# Nanobody design against an L7ae-like ribosomal protein

The target was the 50S ribosomal protein L7ae-like protein from Clostridia.

Target sequence: MESLKTAKKVVGCKQTRRAIQEGRASVLFLADDADPMLTAPLALEATMQGIEIVRAPTMTALGRHCGISVSAACAAIVR

Starting nanobody, numbered sequentially along the chain: QVQLQESGGGLVQAGGSLRLSCTTSGLTSNDYVISWFRQAPGEEREFVGAILLSVGYTDYADSVKGRFTISRDNAKNTFYLQMNSLKTEDTAVYYCAARSVRTTRGSSAKFYWGQGTQVTVSS

Predicted starting complex, target first:
């Protein structure tokens, strides 16, 4: 897996949803232990647009992959 | 391979209700979005609504919110579009479609499409 730490990205589900809606997202990352009410709208929109979805096993793991000191439920690689 | 077949279309008066069915085969998991689209003559195919199967999350086009509802049967091979308070503007061929949530790296999954069912709303 290419490192999310060095990619141009947004972190957090609000910023990630905006990137998807604006057509700027190329890959969506979702943590498996995140609240489904938070992640389901993103998963649906990404699927309808054909955006690749990559799952991280936990919010802690996703946060680490993003290079931040806190957990993350959602992130996206952007243009 | 996913296959979809719509049924339940017909002629209905404005203000009436109609329920469309989408019978599916080949759904091997809940990693799909099932969606409804419609197309009137001379127009582009329009999104109507969708359900994310993994959690049951639904979303609808603004033009049908509050009037249309997507549901799934207990056997999980049939999806319904309940259409209430129908308007003449709802006249179209209605299609159900499926798309895998899982994608191949560098490629988007294709939509699997049904053949369509005609809905005609008369005043």
């Amino acid at each position: 897996m290419e490192s999310l730490k060095t990619a141009k990205k947004v972190v957090g589900c609000k910023q990630t949803r905006r990137a998807i809606q604006e057509g700027r997202a190329s890959v969506l990352f979702l943590a498996d232990d995140a609240d489904p009410m938070l992640t389901a709208p993103l998963a649906l929109e990404a699927t309808m647009q054909g955006i690749e979805i990559v799952r991280a096993p936990t919010m802690t793991a996703l946060g680490r992959h993003c290079g931040i000191s806190v957990s993350a439920a959602c992130a996206a690689i952007v243009r | 391979q996913v296959q979809l077949q719509e049924s339940g279309g017909g002629l209905v008066q404005a203000g009436g209700s109609l329920r469309l069915s989408c019978t599916t085969s080949g759904l091997t998991s809940n990693d799909y979005v099932i969606s409804w689209f419609r197309q009137a003559p001379g127009e582009e195919r329009e999104f109507v609504g969708a359900i994310l199967l993994s959690v049951g999350y639904t979303d609808y086009a603004d033009s049908v919110k509050g009037r249309f509802t997507i549901s799934r049967d207990n056997a999980k091979n049939t999806f319904y579009l309940q259409m209430n308070s129908l308007k003449t503007e709802d006249t179209a061929v209605y299609y159900c479609a499926a798309r895998s949530v899982r994608t191949t790296r560098g490629s988007s999954a294709k939509f699997y499409w049904g053949q369509g069912t005609q809905v005609t709303v008369s005043s």

All structures and binding effects here were predicted from computer-generated interfaces, and none was measured.

## 1. Thr103Pro and Arg105Gly

In the binder's CDR3, Thr103 rested against the target's Glu52, which Arg105 only grazed. The predictions made this pair of edits a loser for binding.

The nanobody shifted. Pro103 met the target's Arg55, Gly105 had no lasting contact, and some packing on the target's Leu44 and Met48 disappeared. Binder Arg102 also ended up near target Arg55, so repulsion may have added to the cost.

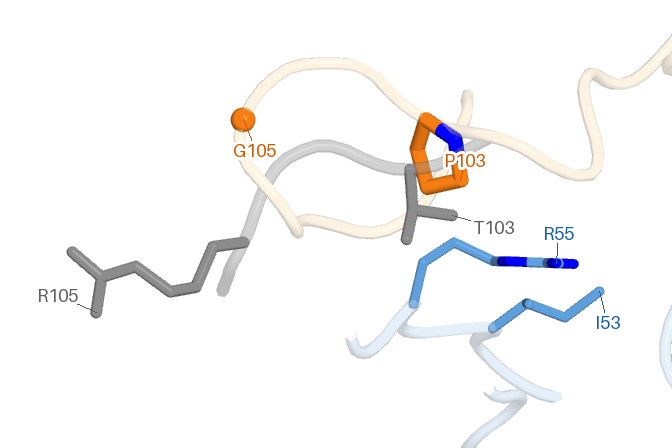
Thr103Pro and Arg105Gly by target Ile53 and Arg55, with the old binder laid onto the new pose (old side chains gray, new ones orange, target residues blue). These views use one predicted model apiece and draw its polar contacts as dashes; the discussion ignores those that don't recur across predictions.

## 2. Phe111Met

Phe111, in CDR3, lay against Met48 on the target's helix. The variant behaved in the model as a poorer binder than the incumbent, still the starting design.

Met111 hardly reached the target's Met48. A flat aromatic ring probably offered that methionine a better surface than a slim, flexible chain did.

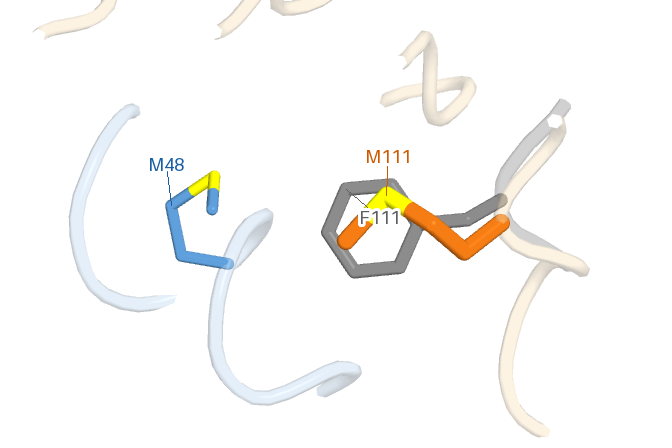
Phe111Met beside target Met48.

## 3. Asp59Asn and Phe111Leu

Asp59 in CDR2 contacted the target's Leu44, and Phe111 its Met48. The variant was predicted to bind far less avidly than the incumbent.

No reliable pose emerged. Losing the ring at 111 may again have hurt, but its effect could not be separated from removing the charge at 59.

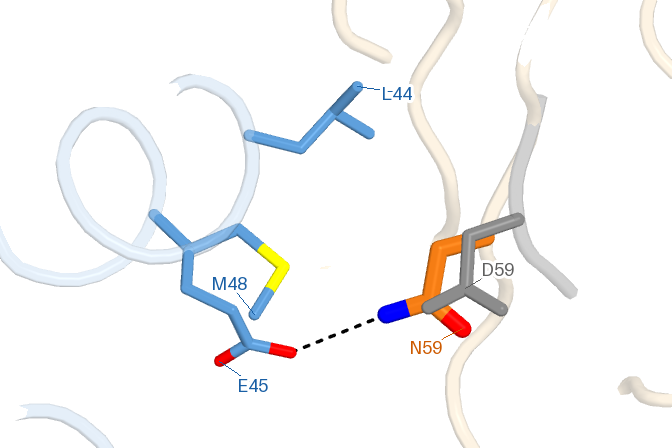
Asp59Asn with target Leu44, Glu45 and Met48.

## 4. Ile51Thr and Val101Leu

Ile51 in CDR2 only brushed the target's Leu44, while Val101 in CDR3 sat against its Thr47. With both edits made, the binder was expected to grip far more loosely than the incumbent.

The model could not place it with confidence. Binder position 51 usually faces the nanobody's core, so a polar threonine may have unsettled CDR2, or the longer leucine may have crowded the helix.

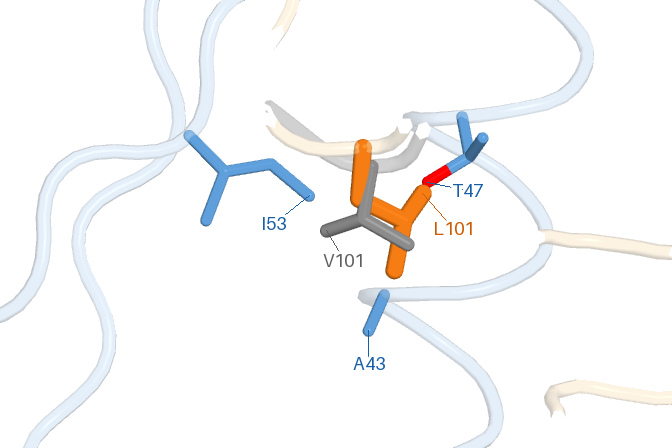
Val101Leu with target Ala43, Thr47 and Ile53, the variant laid onto the earlier design's pose.

## 5. Val33Asp and Arg99Tyr

Val33 in CDR1 touched the target's Thr47 and Met48. Arg99 in CDR3 hydrogen-bonded to the backbone of both and leaned on Thr47. The computed result marked the pair as a heavy loser.

The binder docked differently. Asp33 formed a salt bridge with the target's Arg55, and Tyr99 lay against its Leu30, Ala43, Ile53 and Arg55. These contacts apparently could not replace the original hold on the end of the helix.

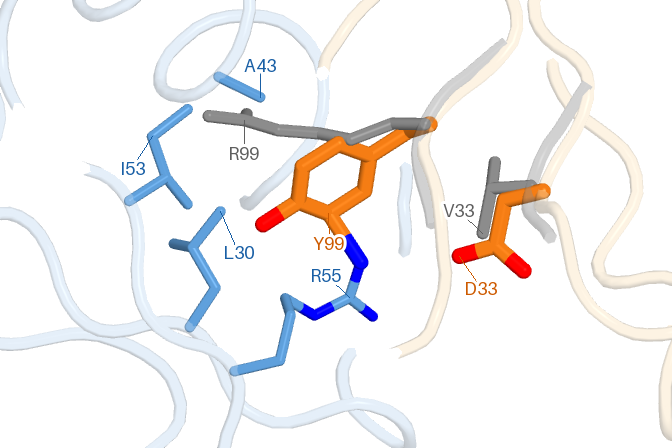
Arg99Tyr and Val33Asp with target Leu30, Ala43, Ile53 and Arg55, the old binder laid onto the new pose.

## 6. Ser100Asn and Phe111Tyr

Both edits fell in CDR3, where Ser100 skimmed the target's Thr47 and Phe111 met its Met48. In the model, this variant was a severely compromised binder.

Its placement was uncertain. A tyrosine hydroxyl might have been hard to accommodate in nonpolar surroundings, or asparagine might have altered the loop.

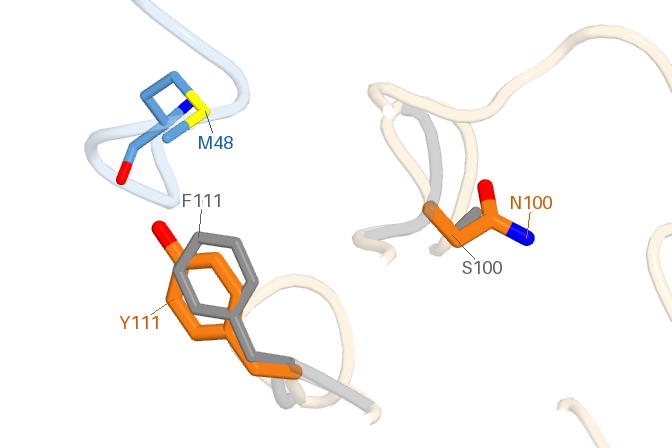
Phe111Tyr and Ser100Asn near target Met48, the variant laid onto the earlier design's pose.

## 7. Leu52Met and Ser108Leu

Leu52 in CDR2 nestled against the target's Ala40 and Leu44. Ser108 in CDR3 touched the target's Gly50 and hydrogen-bonded to its backbone. Predicted binding was much weaker than the incumbent's.

There was no dependable pose. The edits removed both a branched side chain against the helix and a hydroxyl near the following loop, and this step alone could not apportion the loss.

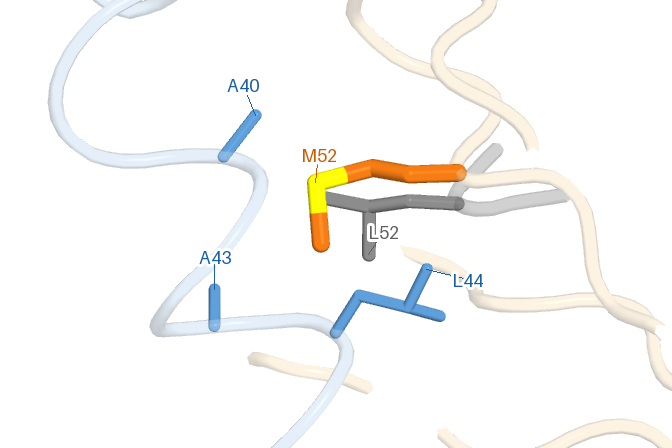
Leu52Met with target Ala40, Ala43 and Leu44.

## 8. Gly106Ser

Gly106 in CDR3 had no persistent contact with the target. With serine there, the binder was expected to grip about as tightly as the incumbent, which stayed in place.

Ser106 did not engage the target either. Binder Thr103 lost its contact with target Glu52, suggesting that this contact contributed little.

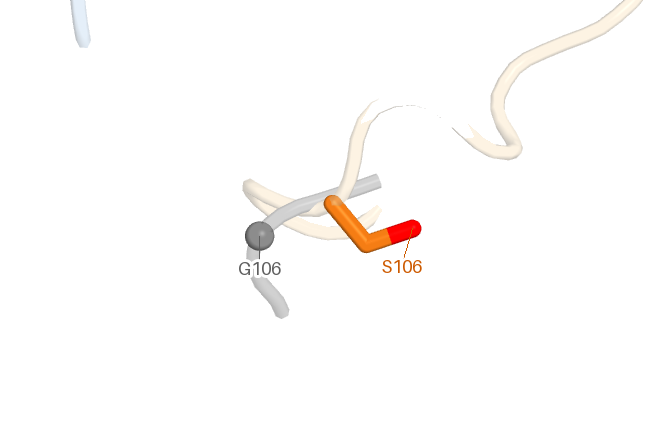
Gly106Ser, with no target residue close enough to be drawn.

## 9. Tyr57Trp

Tyr57 in CDR2 covered Ala40, Pro41 and Leu44 on the target's helix. The predictions rated the edit a major loser for binding.

The variant found no convincing pose. Aromatic rings stack well on proline, but the larger indole may not have fitted where tyrosine did.

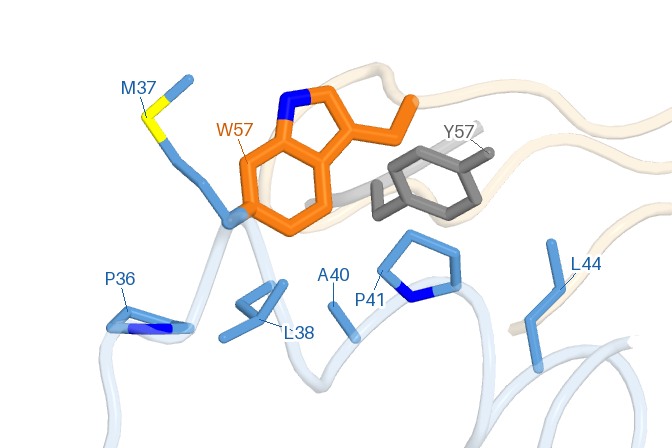
Tyr57Trp with target Pro36, Met37, Leu38, Ala40, Pro41 and Leu44.

## 10. Tyr57Arg

This step again replaced the tyrosine lying across the target's Ala40, Pro41 and Leu44. The variant was modelled as a far poorer binder than the incumbent.

The complex could not be modelled with confidence. A flexible, charged side chain was presumably a bad match for this nonpolar patch.

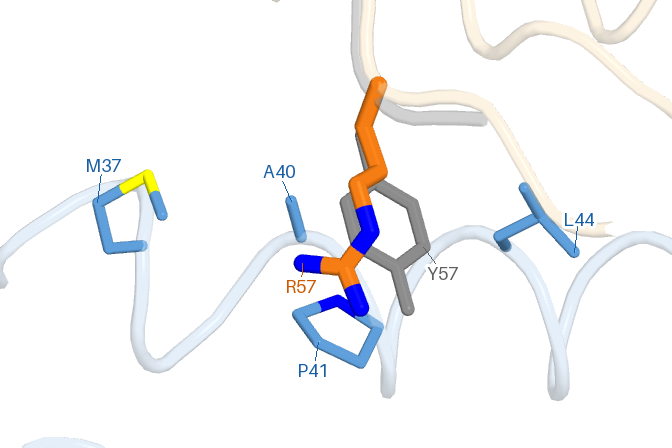
Tyr57Arg with target Met37, Ala40, Pro41 and Leu44, the variant laid onto the earlier design's pose.

## 11. Val33Tyr and Arg99Trp

Val33 touched the target's Thr47 and Met48, and Arg99 hydrogen-bonded to their backbone. The variant was predicted to bind less avidly than the incumbent.

The pose slid. Tyr33 hydrogen-bonded to the backbone of the target's Ala40 and touched its Leu44, while Trp99 covered its Leu44, Thr47 and Met48. Binder Ala50 and Leu52 came off target Leu44, and Ser35 off target Met48. The bulky rings seemed to displace existing packing and, as in step 5, arginine's backbone bonds were gone.

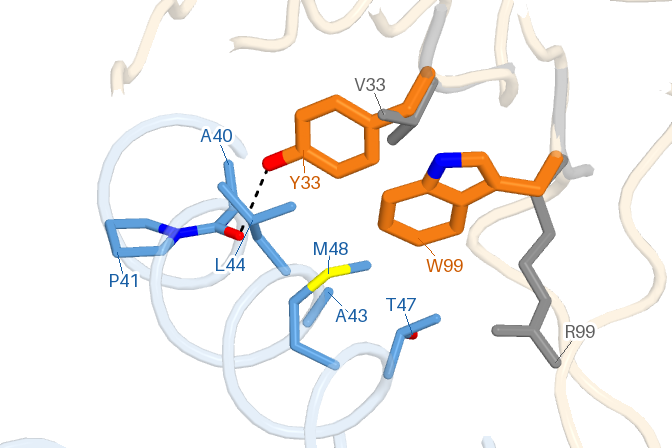
Arg99Trp and Val33Tyr with target Ala40, Pro41, Ala43, Leu44, Thr47 and Met48, the old binder laid onto the new pose.

## 12. Leu52Gln

Leu52 sat against the target's Ala40 and Leu44. With glutamine in its place, the predicted grip was much looser than the incumbent's.

No trustworthy pose resulted. Glutamine lacks leucine's compact hydrocarbon tip, and its amide would probably have found no partner in those side chains.

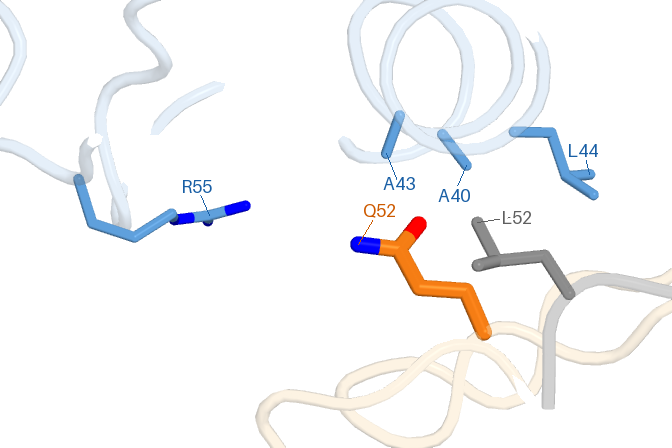
Leu52Gln with target Ala40, Ala43, Leu44 and Arg55.

## 13. Ser100Thr

Ser100 in CDR3 made only glancing contact with the target's Thr47. The predictions made this edit a winner, and the variant became the incumbent.

Thr100 stayed just as peripheral. Elsewhere, binder Val33 gained contact with target Leu44, Arg99 packed against target Met48, and Arg102 hydrogen-bonded to the backbone of target Gly50. Binder Ser35 and Phe111 lost their packing on target Met48, and Thr103 on target Glu52. The benefit was probably indirect, through the shape of CDR3, though the contacts did not clearly explain it.

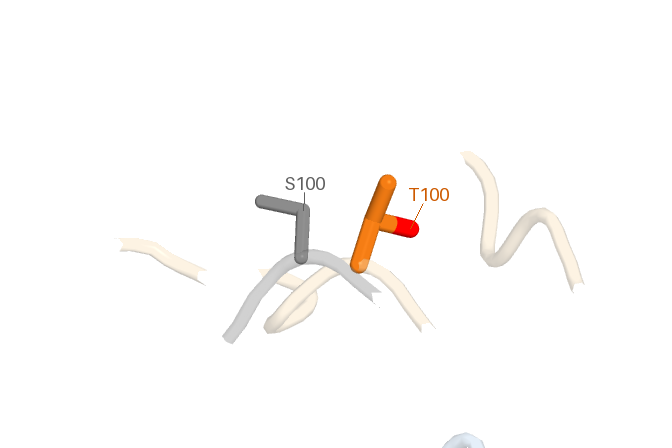
Ser100Thr, with no target residue close enough to be drawn.

## 14. Leu52Met

In the Thr100 incumbent, Leu52 still contacted the target's Ala40 and Leu44. The methionine variant behaved as a much weaker binder in the model.

It had no reliable pose, which suggested that this edit alone could have accounted for step 7. Since methionine is also hydrophobic, leucine's branched shape seemed to matter.

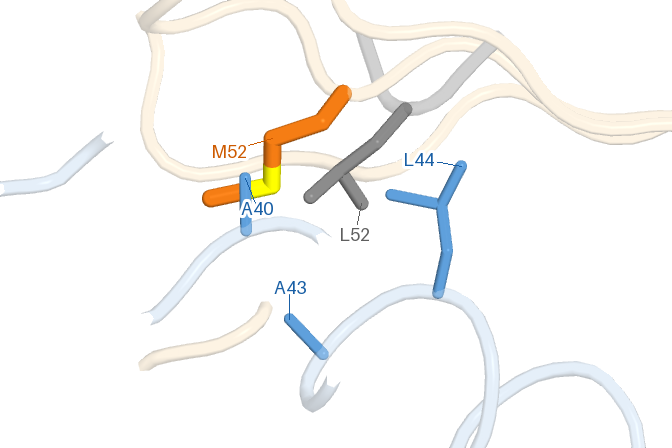
Leu52Met with target Ala40, Ala43 and Leu44.

## 15. Thr100Gly and Thr103Tyr

In the incumbent's CDR3, Thr100 grazed the target's Thr47 and Thr103 its Ile53. The variant was predicted to bind more avidly, and both edits were carried forward.

Gly100 remained marginal, but Tyr103 lay against Ile53 and Arg55 on the target's strand. Binder Arg105 gained packing on target Glu52, and Ser35 and Phe111 returned to target Met48. A ring suits both isoleucine and the flat end of arginine, and glycine may have let the loop settle, but neither edit was tested alone.

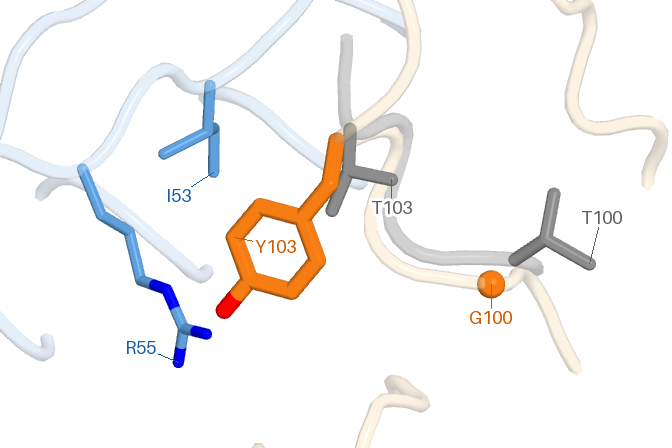
Thr103Tyr and Thr100Gly with target Ile53 and Arg55.

## 16. Ile51Val and Tyr103Pro

Ile51 lightly touched the target's Leu44, and Tyr103 covered its Ile53 and Arg55. After these edits, the expected grip was far looser than the incumbent's.

Val51 made the same faint contact, while Pro103 only brushed the target's Glu52 and Ile53. Binder Arg102 and Arg105 lost their packing on target Glu52, and Val33 on target Met48, despite small gains along the helix. Losing the ring and constraining the loop was a plausible cause, although Val51 may have contributed.

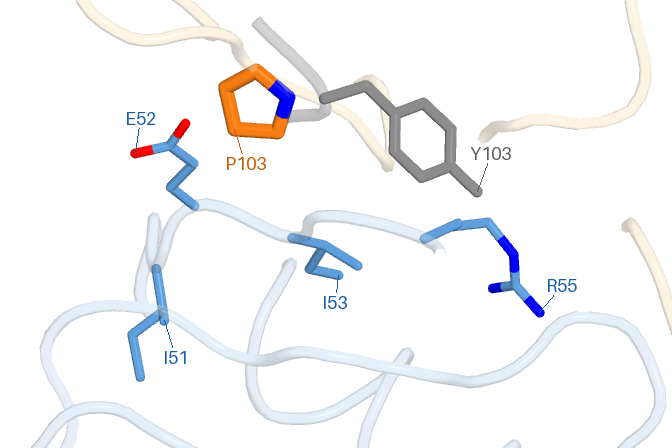
Tyr103Pro with target Ile51, Glu52, Ile53 and Arg55.

## 17. Tyr57Val and Val101Tyr

Tyr57 spanned the target's Ala40, Pro41 and Leu44, and Val101 touched its Thr47. The predictions marked the pair as a heavy loser, and the incumbent stood.

The binder could not be confidently placed. Valine may have been too short to cover the patch at 57, or tyrosine too bulky at 101.

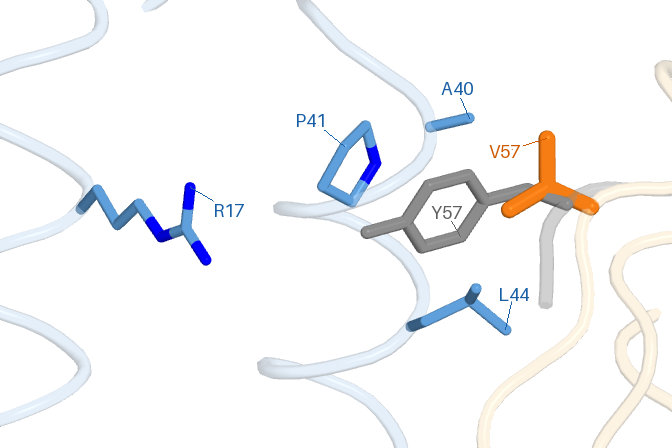
Tyr57Val with target Arg17, Ala40, Pro41 and Leu44.

## The resulting design and what the target wants

The best design came from step 15 and differed from the start by Ser100Gly and Thr103Tyr. It was predicted to bind far better than the start, with a confidently modelled interface.

Final sequence: QVQLQESGGGLVQAGGSLRLSCTTSGLTSNDYVISWFRQAPGEEREFVGAILLSVGYTDYADSVKGRFTISRDNAKNTFYLQMNSLKTEDTAVYYCAARGVRYTRGSSAKFYWGQGTQVTVSS

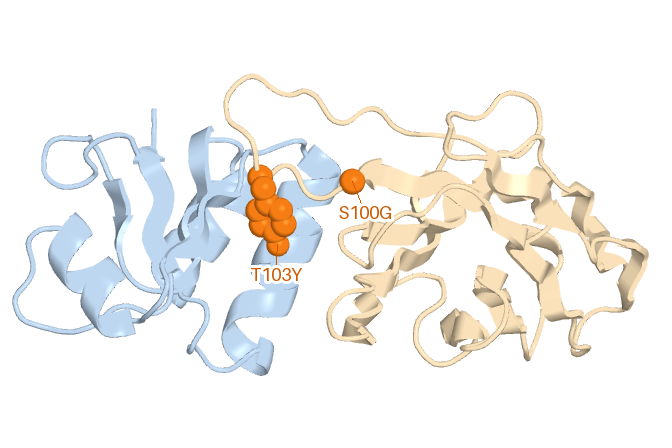
The whole final complex, with the target pale blue, the binder pale orange and the side chains that differ from the start as orange spheres.

The predictions favored close-fitting, largely nonpolar cover for the target's helix. Binder Leu52 and Tyr57 covered the target's Ala40 and Leu44, with Tyr57 also on its Pro41 and Ala50 on its Leu44. Binder Val33, Ser35, Phe37, Phe47 and Phe111 surrounded the target's Met48. Even conservative replacements at 52, 57 and 111 fared worse.

At the helix end, the predictions favored binder Arg99, bonded to the backbone of target Met48, and a compact Val101 against target Thr47, although both were only ever edited alongside another position. Beyond the helix, binder Arg102 hydrogen-bonded to the backbone of target Gly50 and Ile53, and Arg105 engaged target Glu52. The gains came in CDR3, from threonine at 100 and then from glycine at 100 together with a tyrosine at 103 lying across the target's Ile53 and Arg55.

The predictions argued against reshaping the residues already fitted to the helix, or placing amides and charges against its Ala40–Leu44 patch. They also disfavored the variants with aromatic rings at 99, larger side chains at 101 or proline at 103, though each of these carried a second edit.